# Antibody Fv variants against an Mrr-like N-terminal domain protein

The target was the restriction system protein Mrr-like N-terminal domain-containing protein from Actinomycetota.

Target sequence: MSRRDLVHILDALWTASGGRPNVGMSVSDLDIAIGRGRRDMRTPLNLQSLNEDGRAAPLPDGTWALTPAGIDWLKQDRELSDR

Starting Fv, numbered sequentially along each chain: VH: QVQLVQSGAEVKKPGSSVKVSCKASGGIFSDYQFNWVRQAPGQGLEWMGGIIIGEDMTRYAQKFQGRVTITADKSTSTAYMELSSLRSEDTAVYYCARHPPPDEPNDEDEEVWGQGTTVTVSS VL: QSVLTQPPSASGTPGQRVTISCSGSSSNIGNYFVNWYQQLPGTAPKLLIYDDNKRPSGVPDRFSGSKSGTSASLAISGLQSEDEADYYCAAIDSSLVAYVFGGGIKLTVL

The two are predicted to dock like this:
């Protein structure tokens, strides 16, 4: 799994939520936001990886949201990328 | 306009392998996806797996995991599906399909299918 | 055996509106776009509806798709004899990490 892909998903979740936790986004809306096709299987695997790392979590309706840890992680990643 | 031309019909014995080709006219586009779908006589469509060519990423249906290998050759604009350890229930028409890149909103309806390849597995 | 359930058959007469259903779950239809395919006898499938409700170029506007919760529908208005075909819904399923077709429905035009 590409680190770039995981960061791209976190960025899309951030944009949809305004950087807040527990604001859900459907997987199809996420695929649109990150430019993935109708049959791209990478997104469910990426979301599982982010969940295992505690950075994103599914909500009861099956949408996905940033966690507080995911928000903090993305802030740190952005600071390192500015170098 | 892209066309997909598949290799010809095959008759195979149980226990053997088959490799079906799917040649795209106009070259390989590295951001396209190719998927393989089969249809047994009188049955529905069954997704077998696919490849994202630019990423060299493959996914397989669990049912075929360990028996199917999907590859592509960029130099010949050809995708391949190989199914091993053939059984009589693998008798089917095998289709390839190409899916356009997602960042072309006017062209998201340019899904192209090959003509199908009949594979018959009999002793 | 599909996680997407379609009735095995449907019928209508020319000029009628028919609706073809597809039932799934939050792991597929509830969170992923539904595509619909038409398959005429002896031919490859043809994409009929994508992203729940969008028509590719060349597909008449009498074909329409919709989704409610975990169920999807294909509606065909002004039914014509050439609409006699098999119809499949399809979507990603996140639990299987796979693309899945429904079992298909044979539409007969009487």
């Amino acid at each position: 799994m590409s680190r770039r892909d995981l960061v791209h998903i976190l960025d899309a979740l951030w944009t949809a939520s305004g950087g807040r936790p527990n604001v859900g986004m459907s997987v199809s809306d996420l695929d649109i936001a990150i430019g993935r096709g109708r049959r791209d299987m990478r997104t469910p695997l990426n979301l599982q990886s982010l969940n295992e790392d505690g950075r994103a979590a599914p909500l009861p309706d099956g949408t996905w949201a940033l966690t507080p840890a995911g928000i903090d992680w993305l802030k740190q990643d952005r600071e390192l990328s500015d170098r | 306009q892209v066309q997909l031309v598949q290799s010809g019909a095959e008759v195979k014995k149980p226990g053997s392998s088959v490799k079906v080709s799917c040649k795209a006219s106009g070259g390989i586009f590295s951001d396209y996806q190719f998927n393989w779908v089969r249809q047994a006589p009188g049955q529905g469509l069954e997704w077998m797996g696919g490849i994202i060519i630019g990423e060299d990423m493959t996914r397989y249906a669990q049912k075929f995991q360990g028996r199917v290998t999907i590859t592509a050759d960029k130099s010949t604009s050809t995708a391949y599906m190989e199914l091993s350890s053939l059984r009589s229930e693998d008798t089917a028409v095998y289709y390839c399909a190409r899916h356009p890149p997602p960042d072309e909103p006017n062209d998201e309806d340019e899904e192209v299918w090959g003509q199908g390849t009949t594979v018959t597995v009999s002793s | 055996q599909s996680v997407l359930t379609q009735p095995p058959s449907a019928s209508g007469t020319p000029g009628q509106r028919v609706t073809i259903s597809c039932s799934g779950s939050s792991s597929n239809i509830g969170n992923y776009f539904v595509n619909w395919y038409q398959q005429l006898p002896g031919t490859a499938p043809k994409l009929l509806i994508y992203d729940d409700n969008k028509r590719p170029s060349g597909v008449p506007d009498r074909f329409s798709g919709s989704k409610s919760g975990t169920s999807a529908s294909l509606a065909i208005s002004g039914l014509q004899s050439e609409d006699e075909a098999d119809y499949y819904c399809a979507a990603i399923d996140s639990s299987l990490v796979a693309y899945v077709f429904g079992g298909g429905i044979k539409l007969t035009v009487l």

All structures and binding effects described here were computed, and none was measured.

## 1. VH His99→Tyr / VL Ile92→Thr

Following VH His99→Tyr / VL Ile92→Thr, the complex was predicted to be about equally stable, so the starting design remained the reference. In CDR-H3, the tyrosine kept histidine's packing on target Arg39 and added a hydrogen bond. In CDR-L3, the smaller threonine only grazed target Arg39 and Met41, where isoleucine had packed. The pose shifted, and gain and loss may have cancelled.

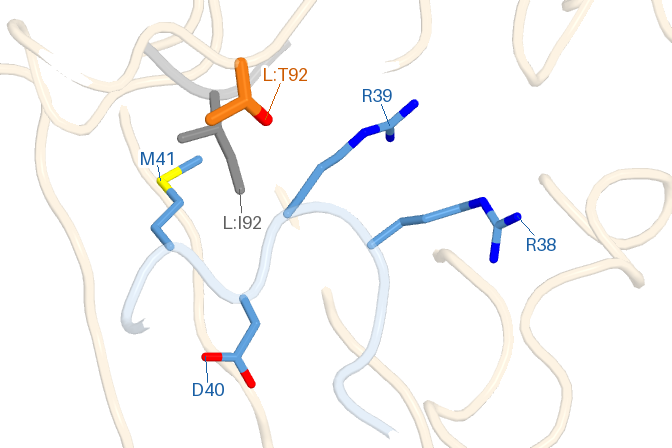
VL Ile92→Thr, with the old side chain in gray, the new one in orange and target Arg38, Arg39, Asp40 and Met41 in blue. Throughout, dashed lines are the polar contacts of just the one model drawn; the text counts only contacts that most of the models share.

## 2. VH Glu111→Arg / VL Tyr50→Lys

Scoring VH Glu111→Arg / VL Tyr50→Lys suggested essentially unchanged binding. The CDR-H3 salt bridge to target Arg39 disappeared, as did the framework tyrosine's packing on target Arg38. In a shifted pose, VL Asp51 paired with target Arg39 instead, perhaps compensating. Neither mutation was kept.

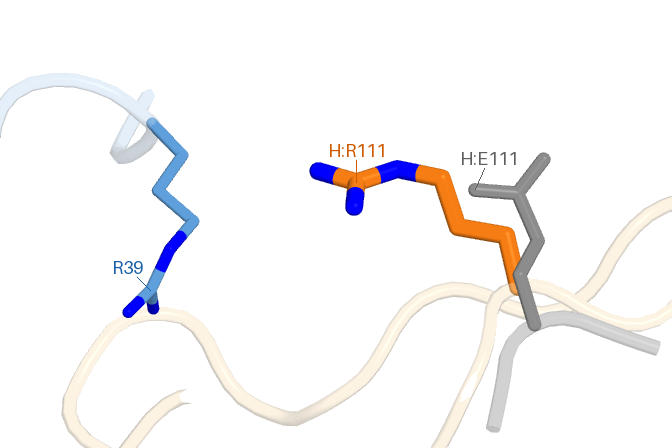
VH Glu111→Arg beside target Arg39, with the old binder laid onto the new pose.

## 3. VL Tyr99→Gly

For VL Tyr99→Gly, the computed verdict was strongly stabilizing, and this mutant became the reference. The CDR-L3 tyrosine had packed against target Arg39 and hydrogen-bonded to it, whereas glycine made no lasting contact. However, VH Gln33 and VH Ile52 now packed on target Met41, and VH His99 bonded to the backbone of target Arg38. Removing the bulky ring probably let this target loop settle against VH.

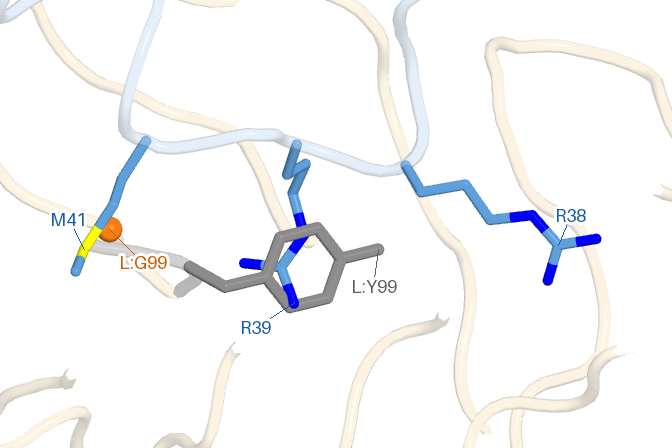
VL Tyr99→Gly with target Arg38, Arg39 and Met41.

## 4. VL Asp51→Leu / VL Ala91→Trp

With VL Asp51→Leu / VL Ala91→Trp, predicted target engagement fell far below the reference, and no reliable pose emerged. The CDR-L2 aspartate had touched target Gly37 and hydrogen-bonded to the backbone of target Arg38, a bond leucine's side chain cannot make. Tryptophan in CDR-L3 may also have crowded target Arg39, which alanine had just reached. Either mutation could have been responsible.

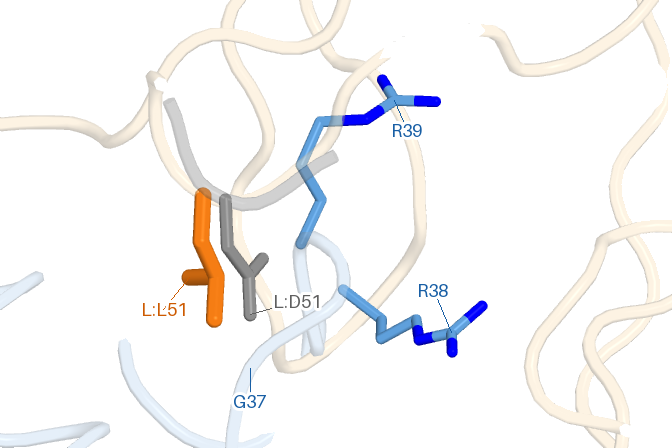
VL Asp51→Leu laid onto the earlier design's pose, with target Gly37, Arg38 and Arg39.

## 5. VL Asn31→Thr / VL Asp51→Ser

After VL Asn31→Thr / VL Asp51→Ser, the modelled complex was far less stable and had no dependable pose. In the reference, the CDR-L1 asparagine lay against target Ser26, Gly62 and Thr63 and made hydrogen bonds with the backbones of target Val27, Ser28 and Asp61. Both replacements were polar, but they may have lacked the shape or reach to preserve this network and the aspartate's bond to target Arg38.

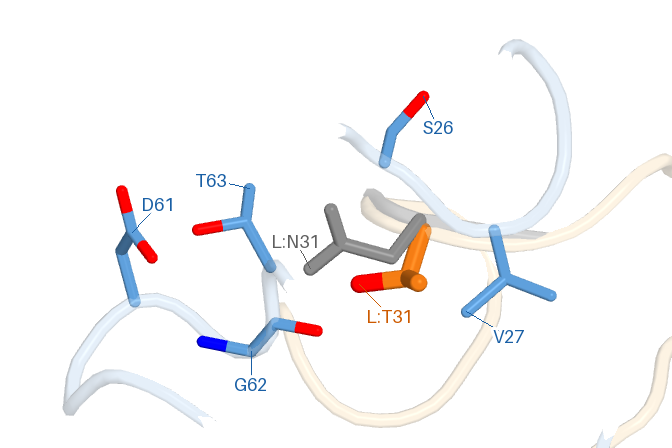
VL Asn31→Thr laid onto the earlier design's pose, with target Ser26, Val27, Asp61, Gly62 and Thr63.

## 6. VL Asn31→Ser / VL Phe33→Gln

Modelling VL Asn31→Ser / VL Phe33→Gln suggested much poorer binding, and the Fv could not be placed with confidence. Besides altering the asparagine again, this mutant removed a CDR-L1 ring that had covered target Ser28, Ile32 and Gly37. Flexible, polar glutamine plausibly suited that patch less well, although the two effects were not separated.

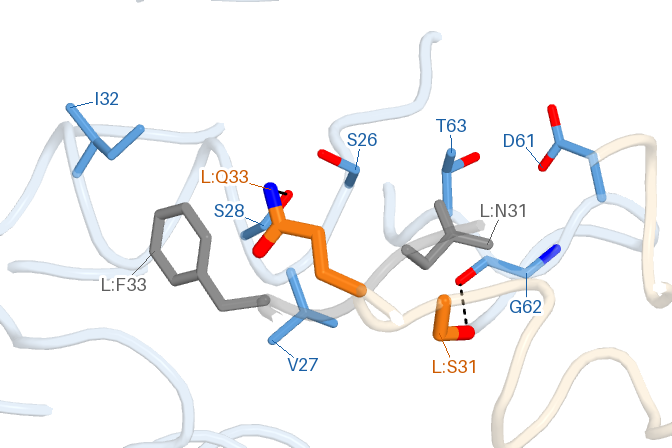
VL Asn31→Ser / VL Phe33→Gln with target Ser26, Ser28, Ile32, Asp61 and Gly62.

## 7. VH Ile52→Leu / VH Asn106→Tyr

The pair VH Ile52→Leu / VH Asn106→Tyr was predicted to be strongly destabilizing. The CDR-H2 isoleucine had rested on target Met41 and Arg42, while the CDR-H3 asparagine had no consistent contact. Leucine's different branching may have fitted poorly, or tyrosine may have disturbed its loop. Without a credible pose, the cause stayed open.

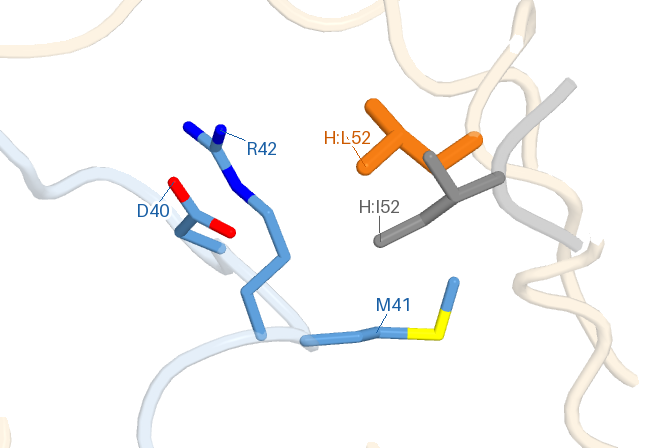
VH Ile52→Leu with target Asp40, Met41 and Arg42.

## 8. VH His99→Tyr / VL Tyr50→Glu

The computed effect of VH His99→Tyr / VL Tyr50→Glu was a large reduction in engagement. Glutamate formed salt bridges with target Arg38 and Arg39, but replaced a tyrosine that had both packed on the former and hydrogen-bonded to it. The backbone of target Arg38 also lost its bonds to VH His99 and VL Asp51, while the new VH tyrosine leaned on target Arg39. Charge pairing apparently could not make up for these losses.

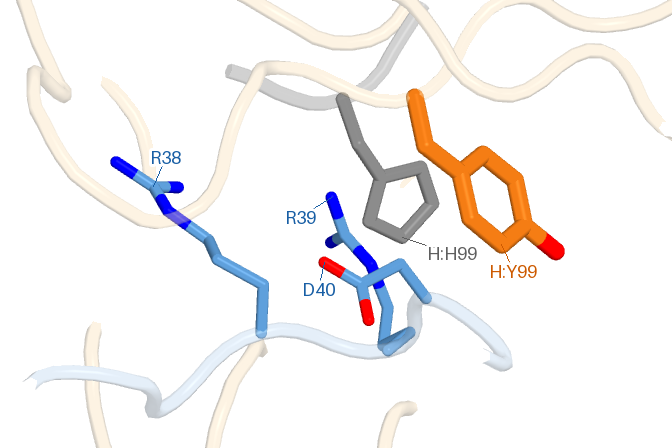
VH His99→Tyr with target Arg38, Arg39 and Asp40.

## 9. VL Phe33→Trp

Following VL Phe33→Trp, predicted stability was about the same, and the reference stood. Tryptophan retained the packing on Ser28 and Ile32 in a target helix, reached target Arg39 and added a hydrogen bond to target Asp31. Losses elsewhere may have offset this, including the salt bridge from VH Glu55 to target Arg42 and the bond from VL Tyr37 to target Arg39.

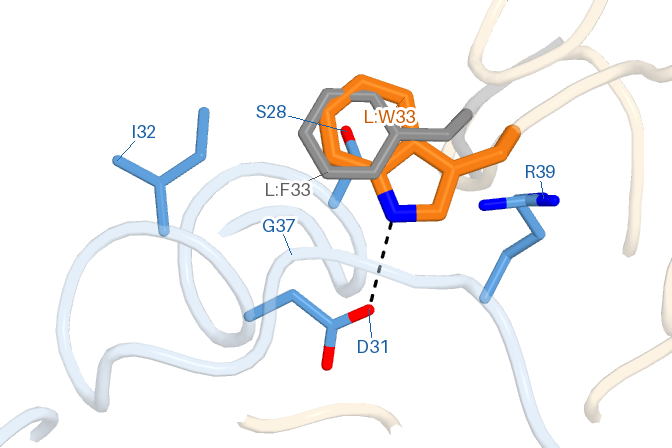
VL Phe33→Trp with target Ser28, Asp31, Ile32, Gly37 and Arg39.

## 10. VH Met57→Asp / VL Asn31→Ser

Predictions for VH Met57→Asp / VL Asn31→Ser pointed to far poorer binding, with no trustworthy pose. The CDR-H2 methionine had contacted target Met1 and Leu45, nonpolar partners ill suited to a carboxylate. Replacing VL Asn31 again accompanied a large loss, though its share was unknown.

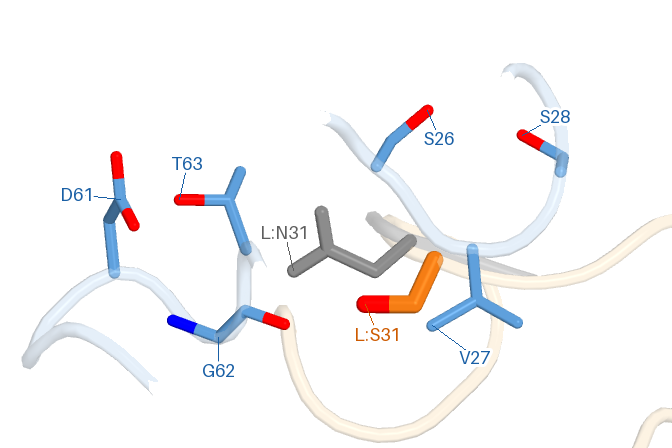
VL Asn31→Ser laid onto the earlier design's pose, with target Ser26, Val27, Ser28, Asp61 and Gly62.

## 11. VH Met57→Val / VH Pro101→Leu

The computed verdict on VH Met57→Val / VH Pro101→Leu was stabilizing, and both mutations entered the reference. Valine gave up most of methionine's contact, only brushing target Leu45. In CDR-H3, leucine packed against target Asp40 and Arg42 where proline had made no steady contact, and neighboring VH Pro102 gained target Gly37 and Arg38. This added packing seemed to outweigh the lost salt bridge from VH Glu55 to target Arg42, but neither mutation was tried alone.

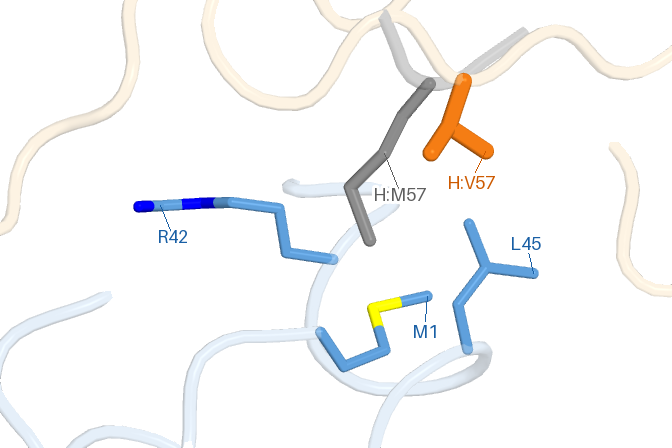
VH Met57→Val with target Met1, Arg42 and Leu45.

## 12. VH Gly54→Ser / VH Pro100→Lys

With VH Gly54→Ser / VH Pro100→Lys, modelled engagement was comparable to the reference, which was retained. Neither glycine nor serine in CDR-H2 engaged the target. Lysine lost most of proline's packing on target Arg38, a like-charged neighbor, but new contacts such as VH Arg59 on target Met41 may have balanced that.

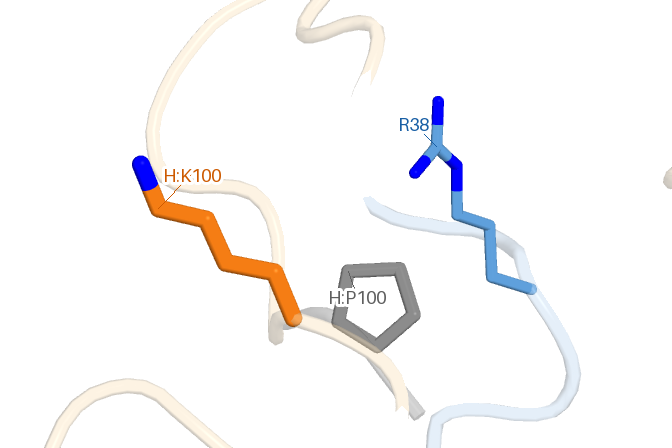
VH Pro100→Lys beside target Arg38.

## 13. VH Gln33→Glu / VH Pro100→Lys

After VH Gln33→Glu / VH Pro100→Lys, the complex was expected to be about as stable, and neither mutation was adopted. In CDR-H1, glutamate still packed on target Met41, but it lost glutamine's bonds to the backbones of target Arg39 and Met41 and sat near the negative target Asp40. Lysine lost contact with target Arg38. The contacts did not explain why these changes were tolerated.

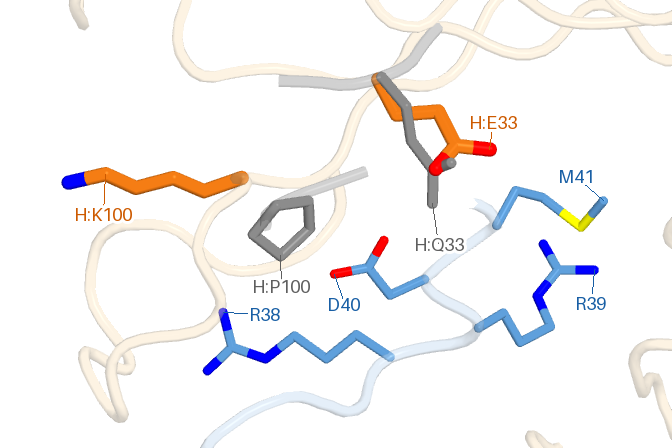
VH Gln33→Glu / VH Pro100→Lys with target Arg38, Arg39, Asp40 and Met41.

## 14. VL Tyr32→Thr

Scoring VL Tyr32→Thr suggested little change in predicted binding, leaving the reference in place. Threonine contacted target Val27 as tyrosine had, so this CDR-L1 position apparently did not need a ring. Elsewhere, VL Phe33 gained target Asp31, while VH Asp103 lost both a salt bridge to target Arg36 and an unfavorable approach to target Asp5.

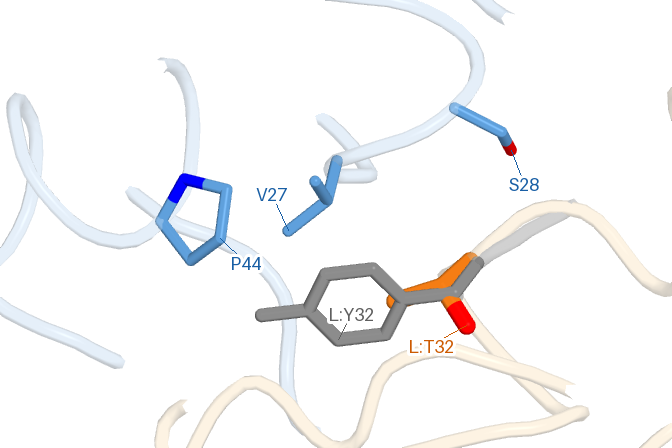
VL Tyr32→Thr with target Val27, Ser28 and Pro44.

## 15. VL Tyr32→Thr / VL Ser94→Leu

The combination VL Tyr32→Thr / VL Ser94→Leu was predicted to be stabilizing and became the reference. The CDR-L3 serine had made no regular contact, whereas leucine packed against target Val27, which threonine now only skimmed. Since threonine alone had been neutral, the gain probably came from leucine covering this nonpolar helix residue, although it may have needed the room that threonine left.

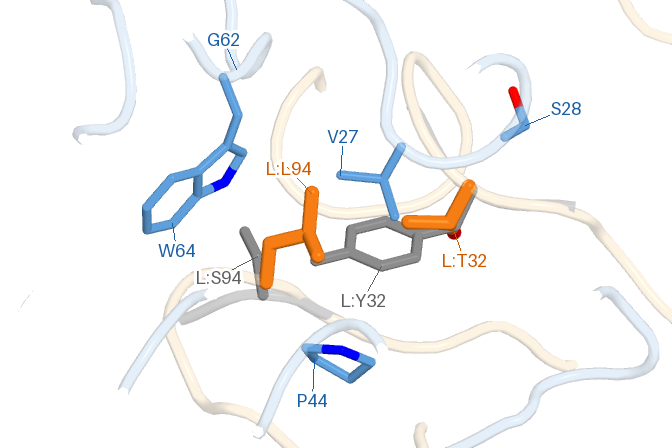
VL Tyr32→Thr / VL Ser94→Leu with target Val27, Ser28, Pro44, Gly62 and Trp64.

## 16. VH Gln33→Tyr / VH Asp103→Tyr

VH Gln33→Tyr / VH Asp103→Tyr reduced predicted engagement relative to the reference. The CDR-H1 tyrosine stayed on target Met41 but lost glutamine's bond to its backbone. The CDR-H3 tyrosine exchanged a salt bridge with target Arg42 for packing on target Gly35, Arg36 and Arg38. VH Ile52 also left target Met41, and VL Tyr50 lost its bond to target Arg38, suggesting that the added bulk disturbed a specific fit.

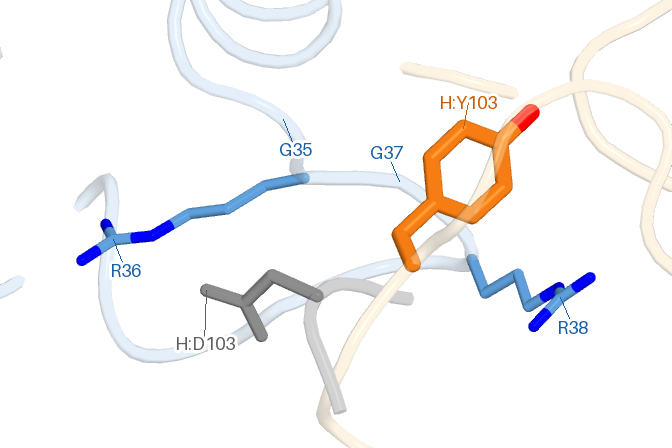
VH Asp103→Tyr with target Gly35, Arg36, Gly37 and Arg38, the old binder laid onto the new pose.

## 17. VH Arg59→Lys / VL Ile92→Leu

Following VH Arg59→Lys / VL Ile92→Leu, the modelled complex was about equally stable, and the reference was unchanged. Lysine in CDR-H2 preserved the packing on target Met41, and leucine preserved that on target Arg39, Met41 and Pro44. Both positions seemed to accept a side chain of similar size and character.

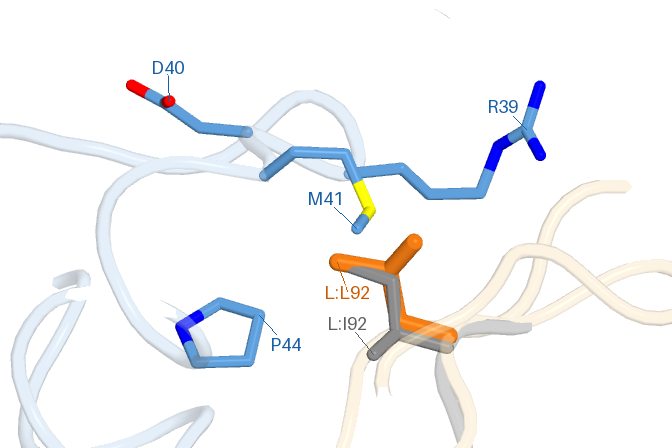
VL Ile92→Leu with target Arg39, Asp40, Met41 and Pro44.

## 18. VL Asn31→Gly

Modelling VL Asn31→Gly suggested poorer binding, so asparagine was kept. Glycine preserved the main-chain hydrogen bonds with target Val27 and Ser28, but lost the packing on target Ser26 and Gly62 and the bond to the backbone of target Asp61. VH Arg59 also left target Met41. This single mutation indicated that the asparagine side chain itself contributed.

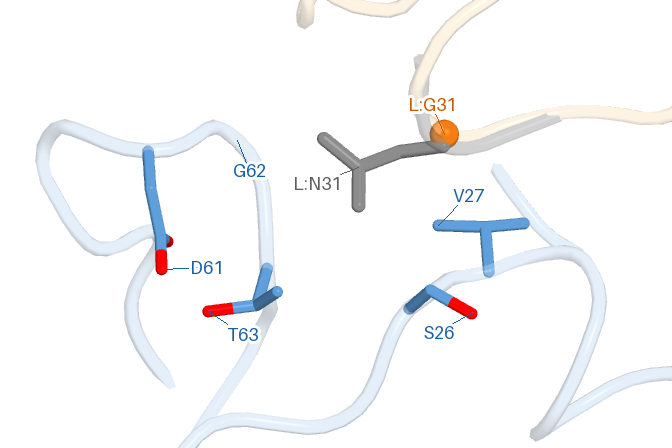
VL Asn31→Gly with target Ser26, Val27, Asp61, Gly62 and Thr63.

## The final design and what the target favors

The best design was mutant 15, which carried VH Met57→Val / VH Pro101→Leu / VL Tyr32→Thr / VL Ser94→Leu / VL Tyr99→Gly. It was predicted to bind far better than the start, with a confidently modelled interface.

Final Fv: VH: QVQLVQSGAEVKKPGSSVKVSCKASGGIFSDYQFNWVRQAPGQGLEWMGGIIIGEDVTRYAQKFQGRVTITADKSTSTAYMELSSLRSEDTAVYYCARHPLPDEPNDEDEEVWGQGTTVTVSS VL: QSVLTQPPSASGTPGQRVTISCSGSSSNIGNTFVNWYQQLPGTAPKLLIYDDNKRPSGVPDRFSGSKSGTSASLAISGLQSEDEADYYCAAIDLSLVAGVFGGGIKLTVL

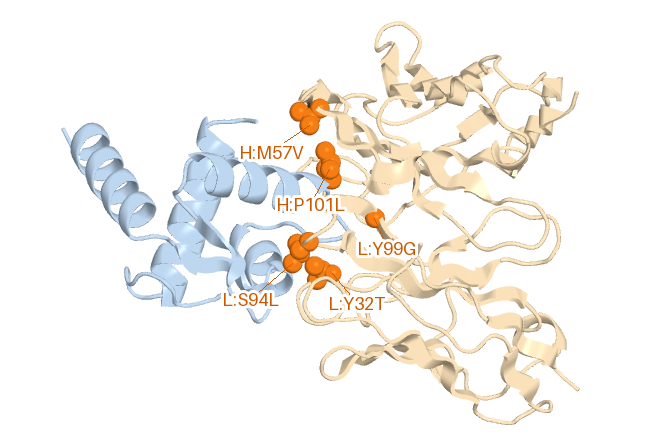
The whole final complex, with the target in pale blue, the binder in pale orange and side chains that differ from the start as orange spheres.

The predictions favored a close fit around target Arg36 through Arg42, with glycine at VL 99 apparently leaving room for it. VL Tyr37, VL Tyr50, VL Asp51 and VH Gln33 supplied hydrogen bonds, and VH Asp103 a salt bridge. Aliphatic side chains at VH 52, VH 101 and VL 92 supplied packing. Around target Val27 through Ile32, the preferred residues were asparagine at VL 31, an aromatic ring at VL 33 and leucine at VL 94 alongside threonine at VL 32.

The predictions argued against tyrosine at VL 99 and against replacing VL Asn31. On the weaker evidence of paired mutations, they also discouraged changing VL Asp51 or VH Ile52, placing acids at VL 50 or VH 57, and putting tyrosines at VH 33 and VH 103. Although this site was rich in arginine, the models appeared to reward shape and hydrogen bonds to the target backbone more than added negative charge.